User: The target is an ArpU family phage transcriptional regulator from Pediococcus.

Target sequence: MAKYDEVARVLKQVPRLKRIAGKRLTDLRSPSPDGMPHGNGVEVDERIIGRLDAQKELENIMFCLSFLRDDYQQILLKKYMTADKQTDIAIAMDLGISDGTLYRWQSKALQEFKEAYYGY

Starting nanobody, numbered sequentially: EVQLVESGGGVVQPGGSLRLSCAASGFTSPINFVYWYRQAAGIERELIASILLDIYISYVDSVKGRFTISRDNSENTMYLQMNSLRAEDTGLYYCATNTRRGGRLVQVWGQGTLVTVSS

Computed backbone of the complex, before any changes:
């Protein structure tokens, strides 16, 4: 069902959040001299703020995941949180579980993450 | 029954390198959250490096660029590579992980390995 679409979207942002958070301050300050004309301080501050916001959200997502069983963490990681997402068949094989078990554990993992992340 | 055992500490000159290891035993599943802490005499333990689900790596500013956290693909041994060591890096180094006991999240620690950086 679409019951977990919203929380799955949060997890799917992780590759993008990693990319944004992984930019160093020096990377933000040493773009080409032709970057934004004038080196507008507002634009630099916004890039630094955007990186810090992405870092905080990524840390919050990891904190919420830490409350789940380790195998639930692995399911959500493999299915939603990497750029090279695996199929359900591949995930089930990697974990040594049936397709039915994967479906049930995935549902429980999403529910537990939703409760940790949203509080309900 | 679950244990973390650190090793690789020792005495080293400033600018030197050490590689710390953390051997994990008694765990029934992969270790997904790996932390390194250090403790200088008279100071509270300080988190210095983490690797979470192999997708998020963080360092405290004082060790960025000098220390590298990693782990074995077997998921039973974790490492901290320490380069360009300074006297202020002297202390006990602990590895830690999160685990669940009775439905609660708890942190498991090793006994520590001593690193002394002296001229």
């Amino acid at each position: 069902m679409a019951k977990y679409d919203e929380v799955a979207r949060v997890l799917k942002q992780v590759p993008r959040l990693k990319r944004i958070a992984g930019k160093r301050l020096t990377d933000l300050r040493s773009p080409s001299p032709d970057g934004m004309p004038h080196g507008n301080g507002v634009e630099v501050d916004e890039r630094i703020i955007g990186r810090l916001d992405a870092q905080k959200e990524l840390e919050n997502i990891m904190f919420c995941l830490s409350f789940l069983r380790d195998d639930y963490q692995q399911i959500l990681l493999k299915k939603y949180m990497t750029a090279d997402k695996q199929t359900d068949i591949a995930i089930a094989m990697d974990l040594g579980i049936s397709d039915g078990t994967l479906y049930r554990w995935q549902s429980k993992a999403l529910q537990e993450f939703k409760e940790a992340y949203y509080g309900y | 029954e679950v244990q973390l055992v650190e090793s690789g500490g020792g005495v080293v000159q400033p600018g030197g390198s050490l590689r710390l290891s953390c051997a994990a035993s008694g765990f029934t599943s992969p270790i997904n959250f790996v932390y390194w802490y250090r403790q200088a005499a008279g100071i509270e333990r300080e988190l210095i490096a983490s690797i979470l689900l192999d997708i998020y790596i963080s360092y405290v500013d004082s060790v960025k660029g000098r220390f590298t956290i990693s782990r074995d693909n077997s998921e039973n041994t974790m490492y901290l590579q320490m380069n360009s060591l300074r006297a202020e890096d002297t202390g006990l180094y602990y590895c830690a992980t999160n685990t669940r006991r009775g439905g609660r999240l708890v942190q498991v620690w090793g006994q520590g390995t001593l690193v002394t950086v002296s001229s």

Expert: All structures and binding effects here are predicted, not measured.

User: Binder Arg100, in CDR3, rests against target Phe67 and hydrogen-bonds to its backbone. What does Arg100 to Leu do?

Expert: The design ranks far worse, with no reliable pose. Leucine's side chain cannot hydrogen-bond, which may explain the loss.

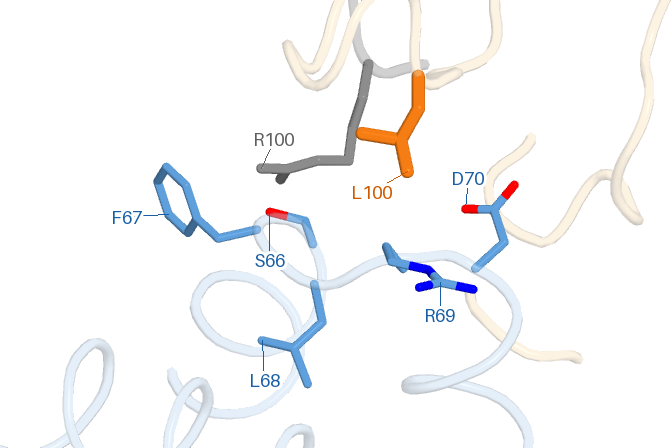
Arg100 to Leu is overlaid on the earlier pose near target Phe67, with the old side chain gray, the new orange and target residues blue. Only one of the repeated predictions is pictured each time, with dashes for its possible hydrogen bonds; a bond that most other predictions lack is treated as absent in the text.

User: And Arg100 to His, from the same Phe67 contacts?

Expert: A large predicted gain makes this the current lead. Histidine keeps the backbone bond and lies against target Leu68 and Arg69, so its compact polar ring probably suits this loop. Binder CDR1 also gains contacts, while binder Ile55 loses target Lys18.

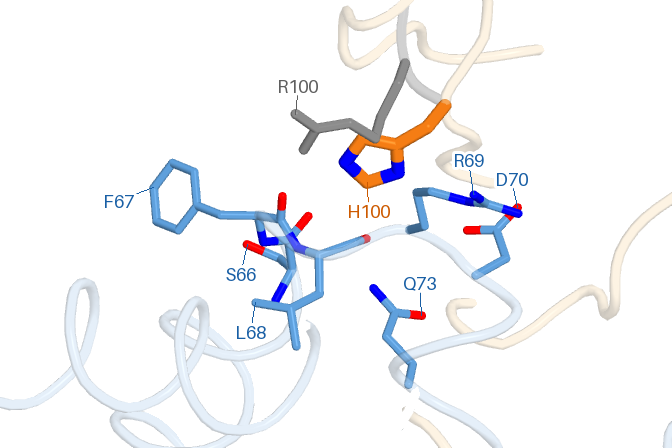
Arg100 to His is shown with target Phe67, Leu68 and Arg69.

User: Binder Ser29, in CDR1, touches and hydrogen-bonds to target Asp70. How does Ser29 to Thr fare?

Expert: It ranks about the same and is not kept. Threonine trades Asp70 for contact with target Asp71, suggesting that the serine's bond is dispensable.

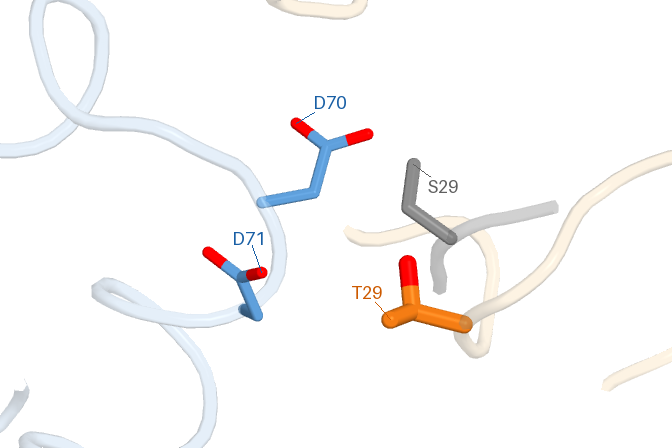
Ser29 to Thr appears beside target Asp70 and Asp71.

User: Binder Leu105, in CDR3, only grazes target Ser66. What about Leu105 to Lys?

Expert: It is predicted to bind better and becomes the current lead. Lysine hydrogen-bonds to Ser66, probably a better partner for that hydroxyl than a hydrocarbon.

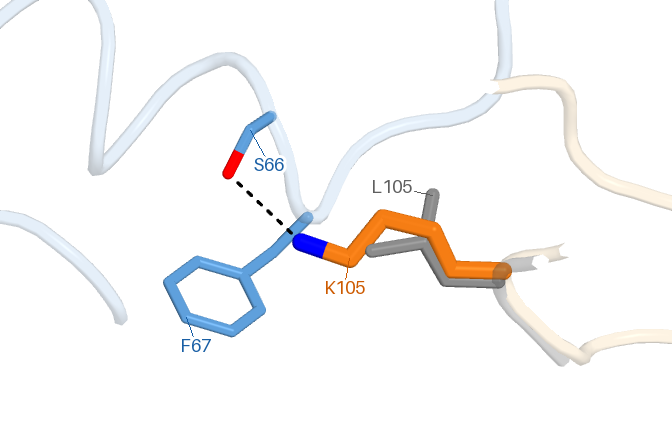
Leu105 to Lys is shown with target Ser66 and Phe67.

User: Binder Leu53, in CDR2, lightly touches target Met62, Leu65, Gln73, Gln74 and Leu77. What follows from Leu53 to Phe?

Expert: A large predicted loss. The ring presses against all but Gln74, yet binder Ser29 and Pro30 lose packing against target Asp70, and binder Tyr56 against Met62. The added bulk may push these partners apart.

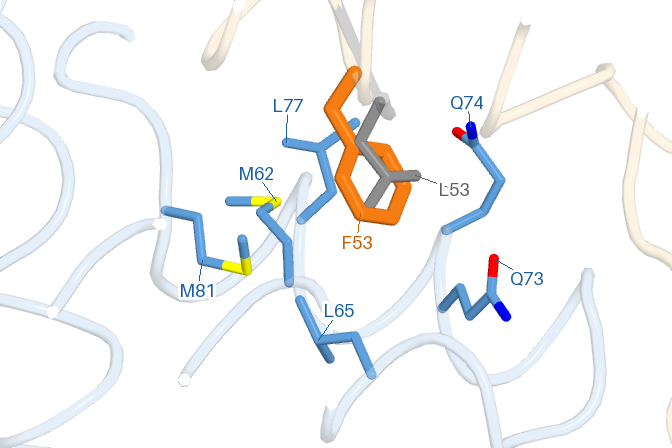
Leu53 to Phe appears among target Met62, Leu65, Gln73 and Leu77.

User: Binder Phe33 contacts target Met62, Leu65, Ser66 and Gln73; binder Tyr56 contacts target Leu58, Glu59 and Met62; binder His100 spans target Ser66 through Arg69. What if Phe33 to Val, Tyr56 to Phe and His100 to Arg come together?

Expert: The design is far inferior by the score, and its pose changes. Val33 retains only Ser66, Phe56 moves toward target Val14, Lys18, Leu77 and Met81, and Arg100 hardly reaches the target. Giving up histidine plausibly contributes, but the swaps cannot be separated.

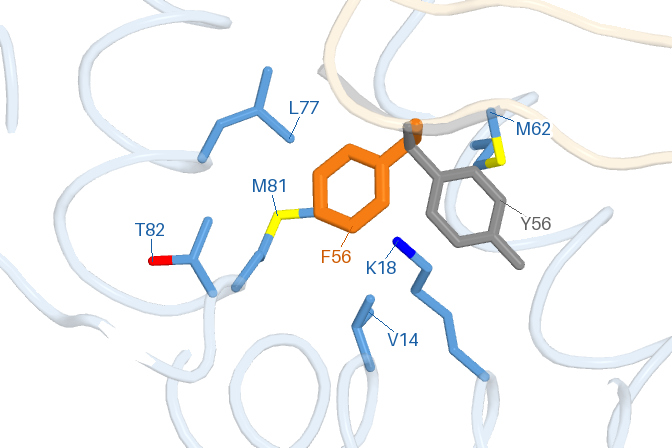
Tyr56 to Phe is shown near target Val14, Met62 and Met81, with the old binder overlaid on the new pose.

User: Binder Phe33 has those same contacts, binder Leu52 touches target Met62, and binder Thr99 hydrogen-bonds to target Asp70. How about Phe33 to Met, Leu52 to Arg and Thr99 to Ile?

Expert: This ranks better, and all three enter the current lead. Met33 lies against target Leu65 and Ser66, Arg52 keeps Met62 and adds a salt bridge to target Glu59, and Ile99 just brushes Asp70. The charge pair may outweigh the lost hydrogen bond, though no swap earns credit alone.

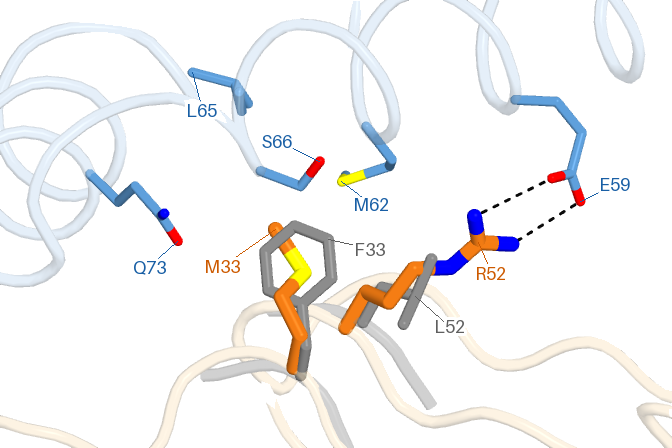
Phe33 to Met and Leu52 to Arg appear with target Glu59, Met62, Leu65 and Ser66.

User: Binder Asn32, in CDR1, hydrogen-bonds to target Gln73, Gln74 and the Asp70 backbone. What does Asn32 to Arg do?

Expert: It is predicted to bind far worse, and no dependable pose emerges. Arginine is probably too long for this close polar network.

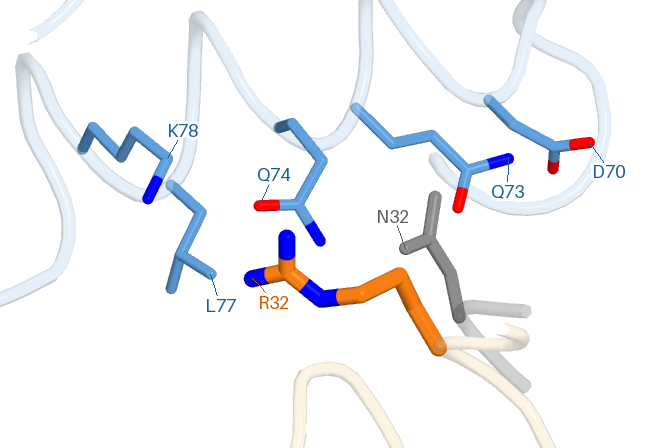
Asn32 to Arg is overlaid on the earlier pose near target Asp70, Gln73 and Gln74.

User: Binder Tyr56, in CDR2, covers target Leu58, Glu59 and Met62 and hydrogen-bonds to Glu59. And Tyr56 to Arg?

Expert: The predicted loss is large, leaving the binder's placement uncertain. Arginine could in principle pair with glutamate, but this helical surface may need an aromatic ring.

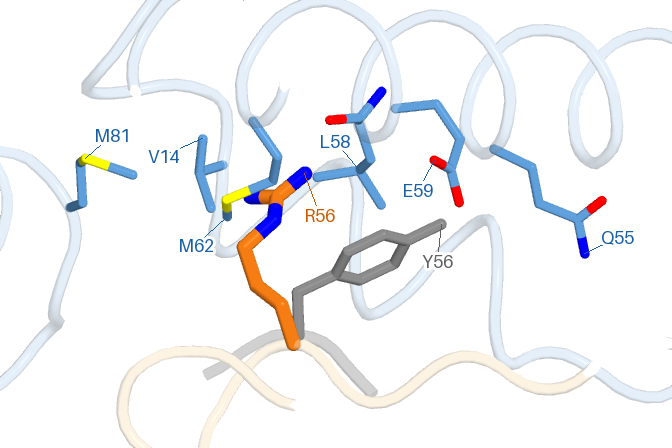
Tyr56 to Arg is overlaid on the earlier pose near target Leu58, Glu59 and Met62.

User: Binder Arg52, in CDR2, pairs with target Glu59 and touches Met62. How does Arg52 to Trp compare?

Expert: It ranks far worse. Tryptophan keeps Met62 but forfeits the salt bridge, and binder Met33 loses target Leu65 and Ser66. Lost charge and added bulk probably both matter.

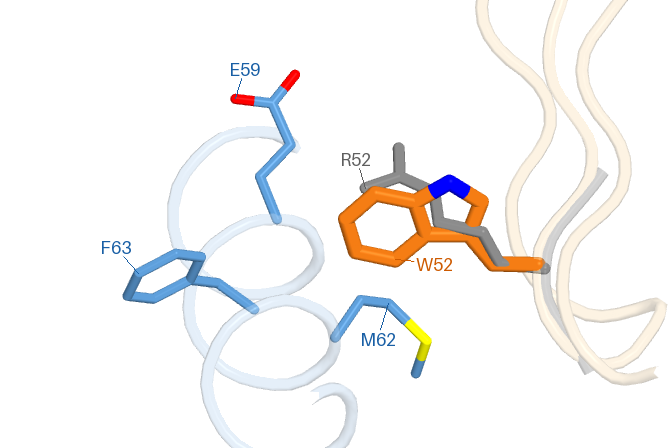
Arg52 to Trp is shown with target Glu59, Met62 and Phe63.

User: Back at binder Asn32, bonded to target Asp70, Gln73 and Gln74, what about Asn32 to Gln?

Expert: That is far inferior by the score, with no trustworthy pose. Glutamine has the same amide on a chain one carbon longer, suggesting that exact reach matters here.

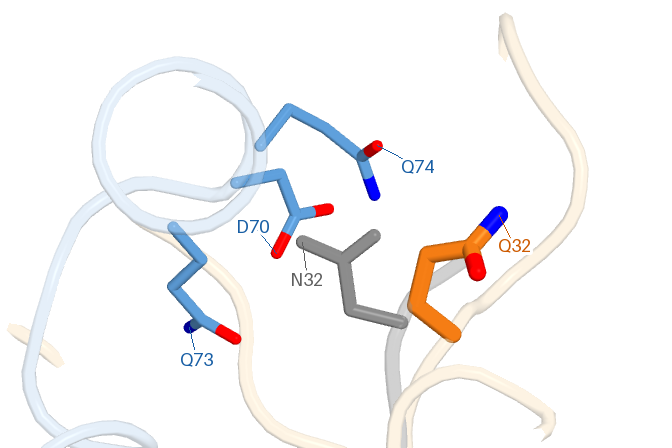
Asn32 to Gln appears with target Asp70, Gln73 and Gln74.

User: Binder His100 now sits against target Phe67, Leu68 and Arg69, hydrogen-bonding to Asp70 and the Ser66 and Leu68 backbones. What does His100 to Asn give?

Expert: A predicted loss. Asparagine merely skims Phe67, and binder Ser29 loses its bond to Asp70. The smaller side chain seemingly cannot span the site.

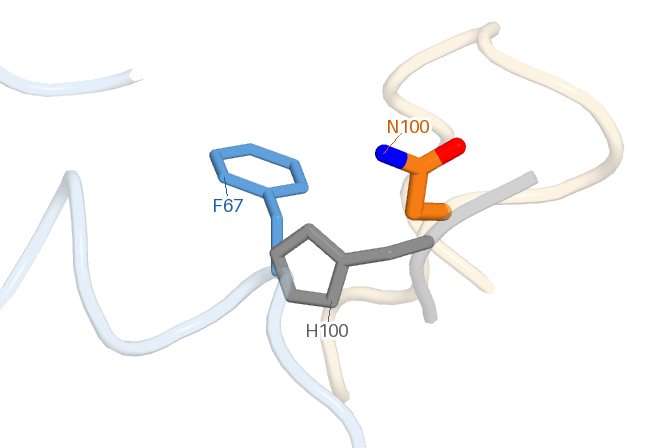
His100 to Asn is shown near target Phe67, with the old binder overlaid on the new pose.

User: Binder Ile55 touches target Met62, Leu77 and Met81, and its backbone bonds to target Lys18. Binder Tyr56 bonds to target Glu59, and binder Ile99 grazes target Asp70. What about Ile55 to Phe, Tyr56 to Phe and Ile99 to Thr together?

Expert: The design ranks worse. Phe55 adds packing against target Val14 and Lys18 but loses the backbone bond, Phe56 keeps its packing without the Glu59 bond, and Thr99 bonds to Asp70. The lost CDR2 bonds may outweigh the additions, though no swap is isolated.

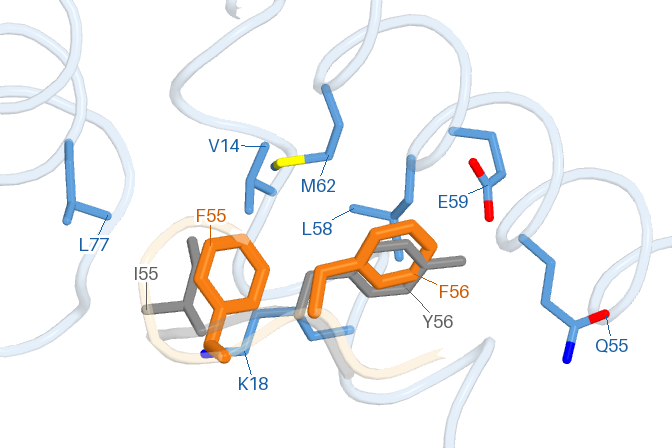
Ile55 to Phe and Tyr56 to Phe appear with target Val14, Lys18, Glu59 and Met62.

User: Binder Pro30, in CDR1, leans on target Gln74. How does Pro30 to Lys fare?

Expert: Predicted binding is essentially unchanged, so the current lead stays. Lysine makes only glancing contact with target Asp70 and Gln74, suggesting that proline's packing contributes little.

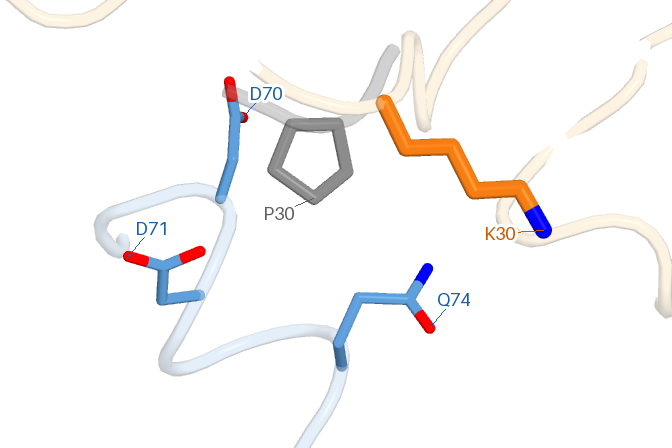
Pro30 to Lys is shown with target Asp70, Asp71 and Gln74.

User: Binder Ser58, in CDR2, scarcely reaches target Glu59. And Ser58 to Arg?

Expert: It is predicted to bind worse, despite a new salt bridge to Glu59. Binder His100 rearranges its hydrogen bonds, and binder Met33 loses target Leu65. With binder Arg52 and Tyr56 already engaging Glu59, another partner may disturb more than it adds.

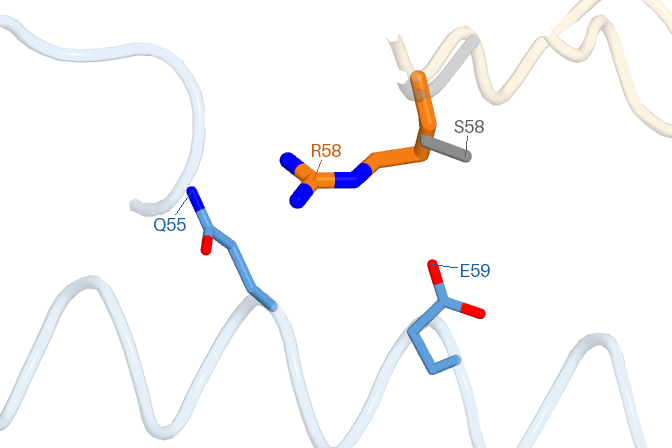
Ser58 to Arg appears beside target Gln55 and Glu59.

User: Binder Ile55, in CDR2, sits on target Met62, Leu77 and Met81, its backbone bonded to Lys18. What does Ile55 to Met do?

Expert: It ranks far worse. Methionine keeps the bond and trades Met81 for packing against target Val14 and Lys18. These contacts do not readily explain so large a loss.

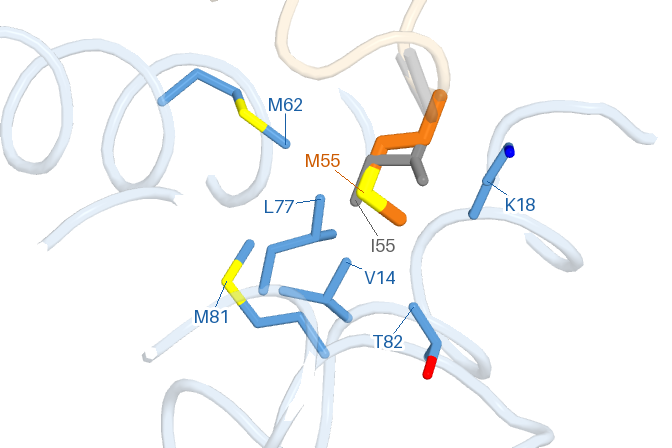
Ile55 to Met is shown among target Val14, Lys18, Met62, Leu77 and Met81.

User: Binder His100 packs and hydrogen-bonds along target Ser66 through Asp70. What about His100 to Leu?

Expert: The result is a large predicted loss, without a credible pose. As when it replaces arginine, leucine likely leaves the target's backbone groups without a polar partner.

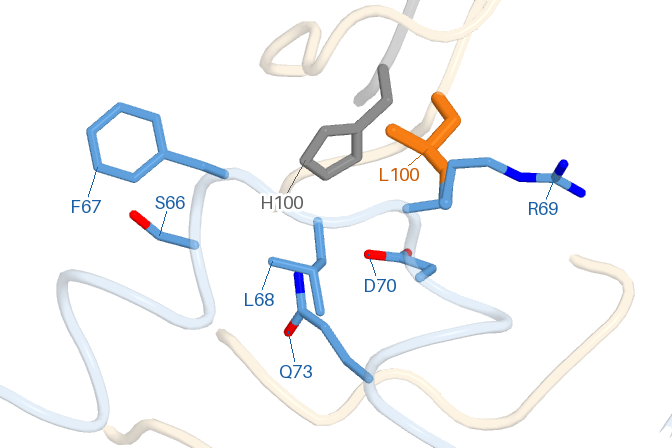
His100 to Leu is overlaid on the earlier pose near target Ser66 through Asp70.

User: Which design ranks best overall?

Expert: The current lead, carrying Phe33 to Met, Leu52 to Arg, Thr99 to Ile, Arg100 to His and Leu105 to Lys. It is predicted to bind far better than the start, with a confidently modelled interface.

Its sequence: EVQLVESGGGVVQPGGSLRLSCAASGFTSPINMVYWYRQAAGIERELIASIRLDIYISYVDSVKGRFTISRDNSENTMYLQMNSLRAEDTGLYYCATNIHRGGRKVQVWGQGTLVTVSS

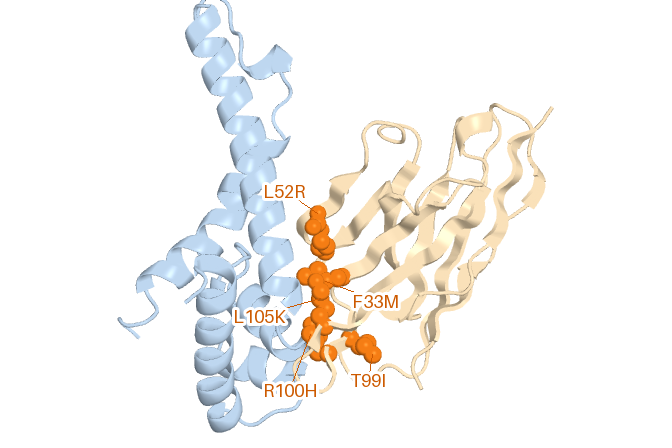
The whole final complex shows the target in pale blue and the binder in pale orange, with side chains that differ from the start as orange spheres.

User: What does this target want from a binder?

Expert: The predictions favor closely fitted polar side chains around target Ser66 through Gln74. On the binder, that means the His100 ring against the target's backbone, the short Asn32 amide by Asp70, Gln73 and Gln74, and Lys105 donating a hydrogen bond to Ser66.

Around target Met62, Leu65 and Leu77, they favor hydrophobic cover from binder Met33, Leu53 and Ile55, with binder Tyr56 and Arg52 engaging target Glu59. Met33 is supported only as part of a combined swap, while binder positions 29 and 30 tolerate the swaps tried.

They disfavor lengthening binder position 32, bulky rings at 52 or 53, methionine at 55, arginine at 56 or 58, and leucine, asparagine or arginine at 100. Added contacts, even a salt bridge, do not ensure a predicted gain.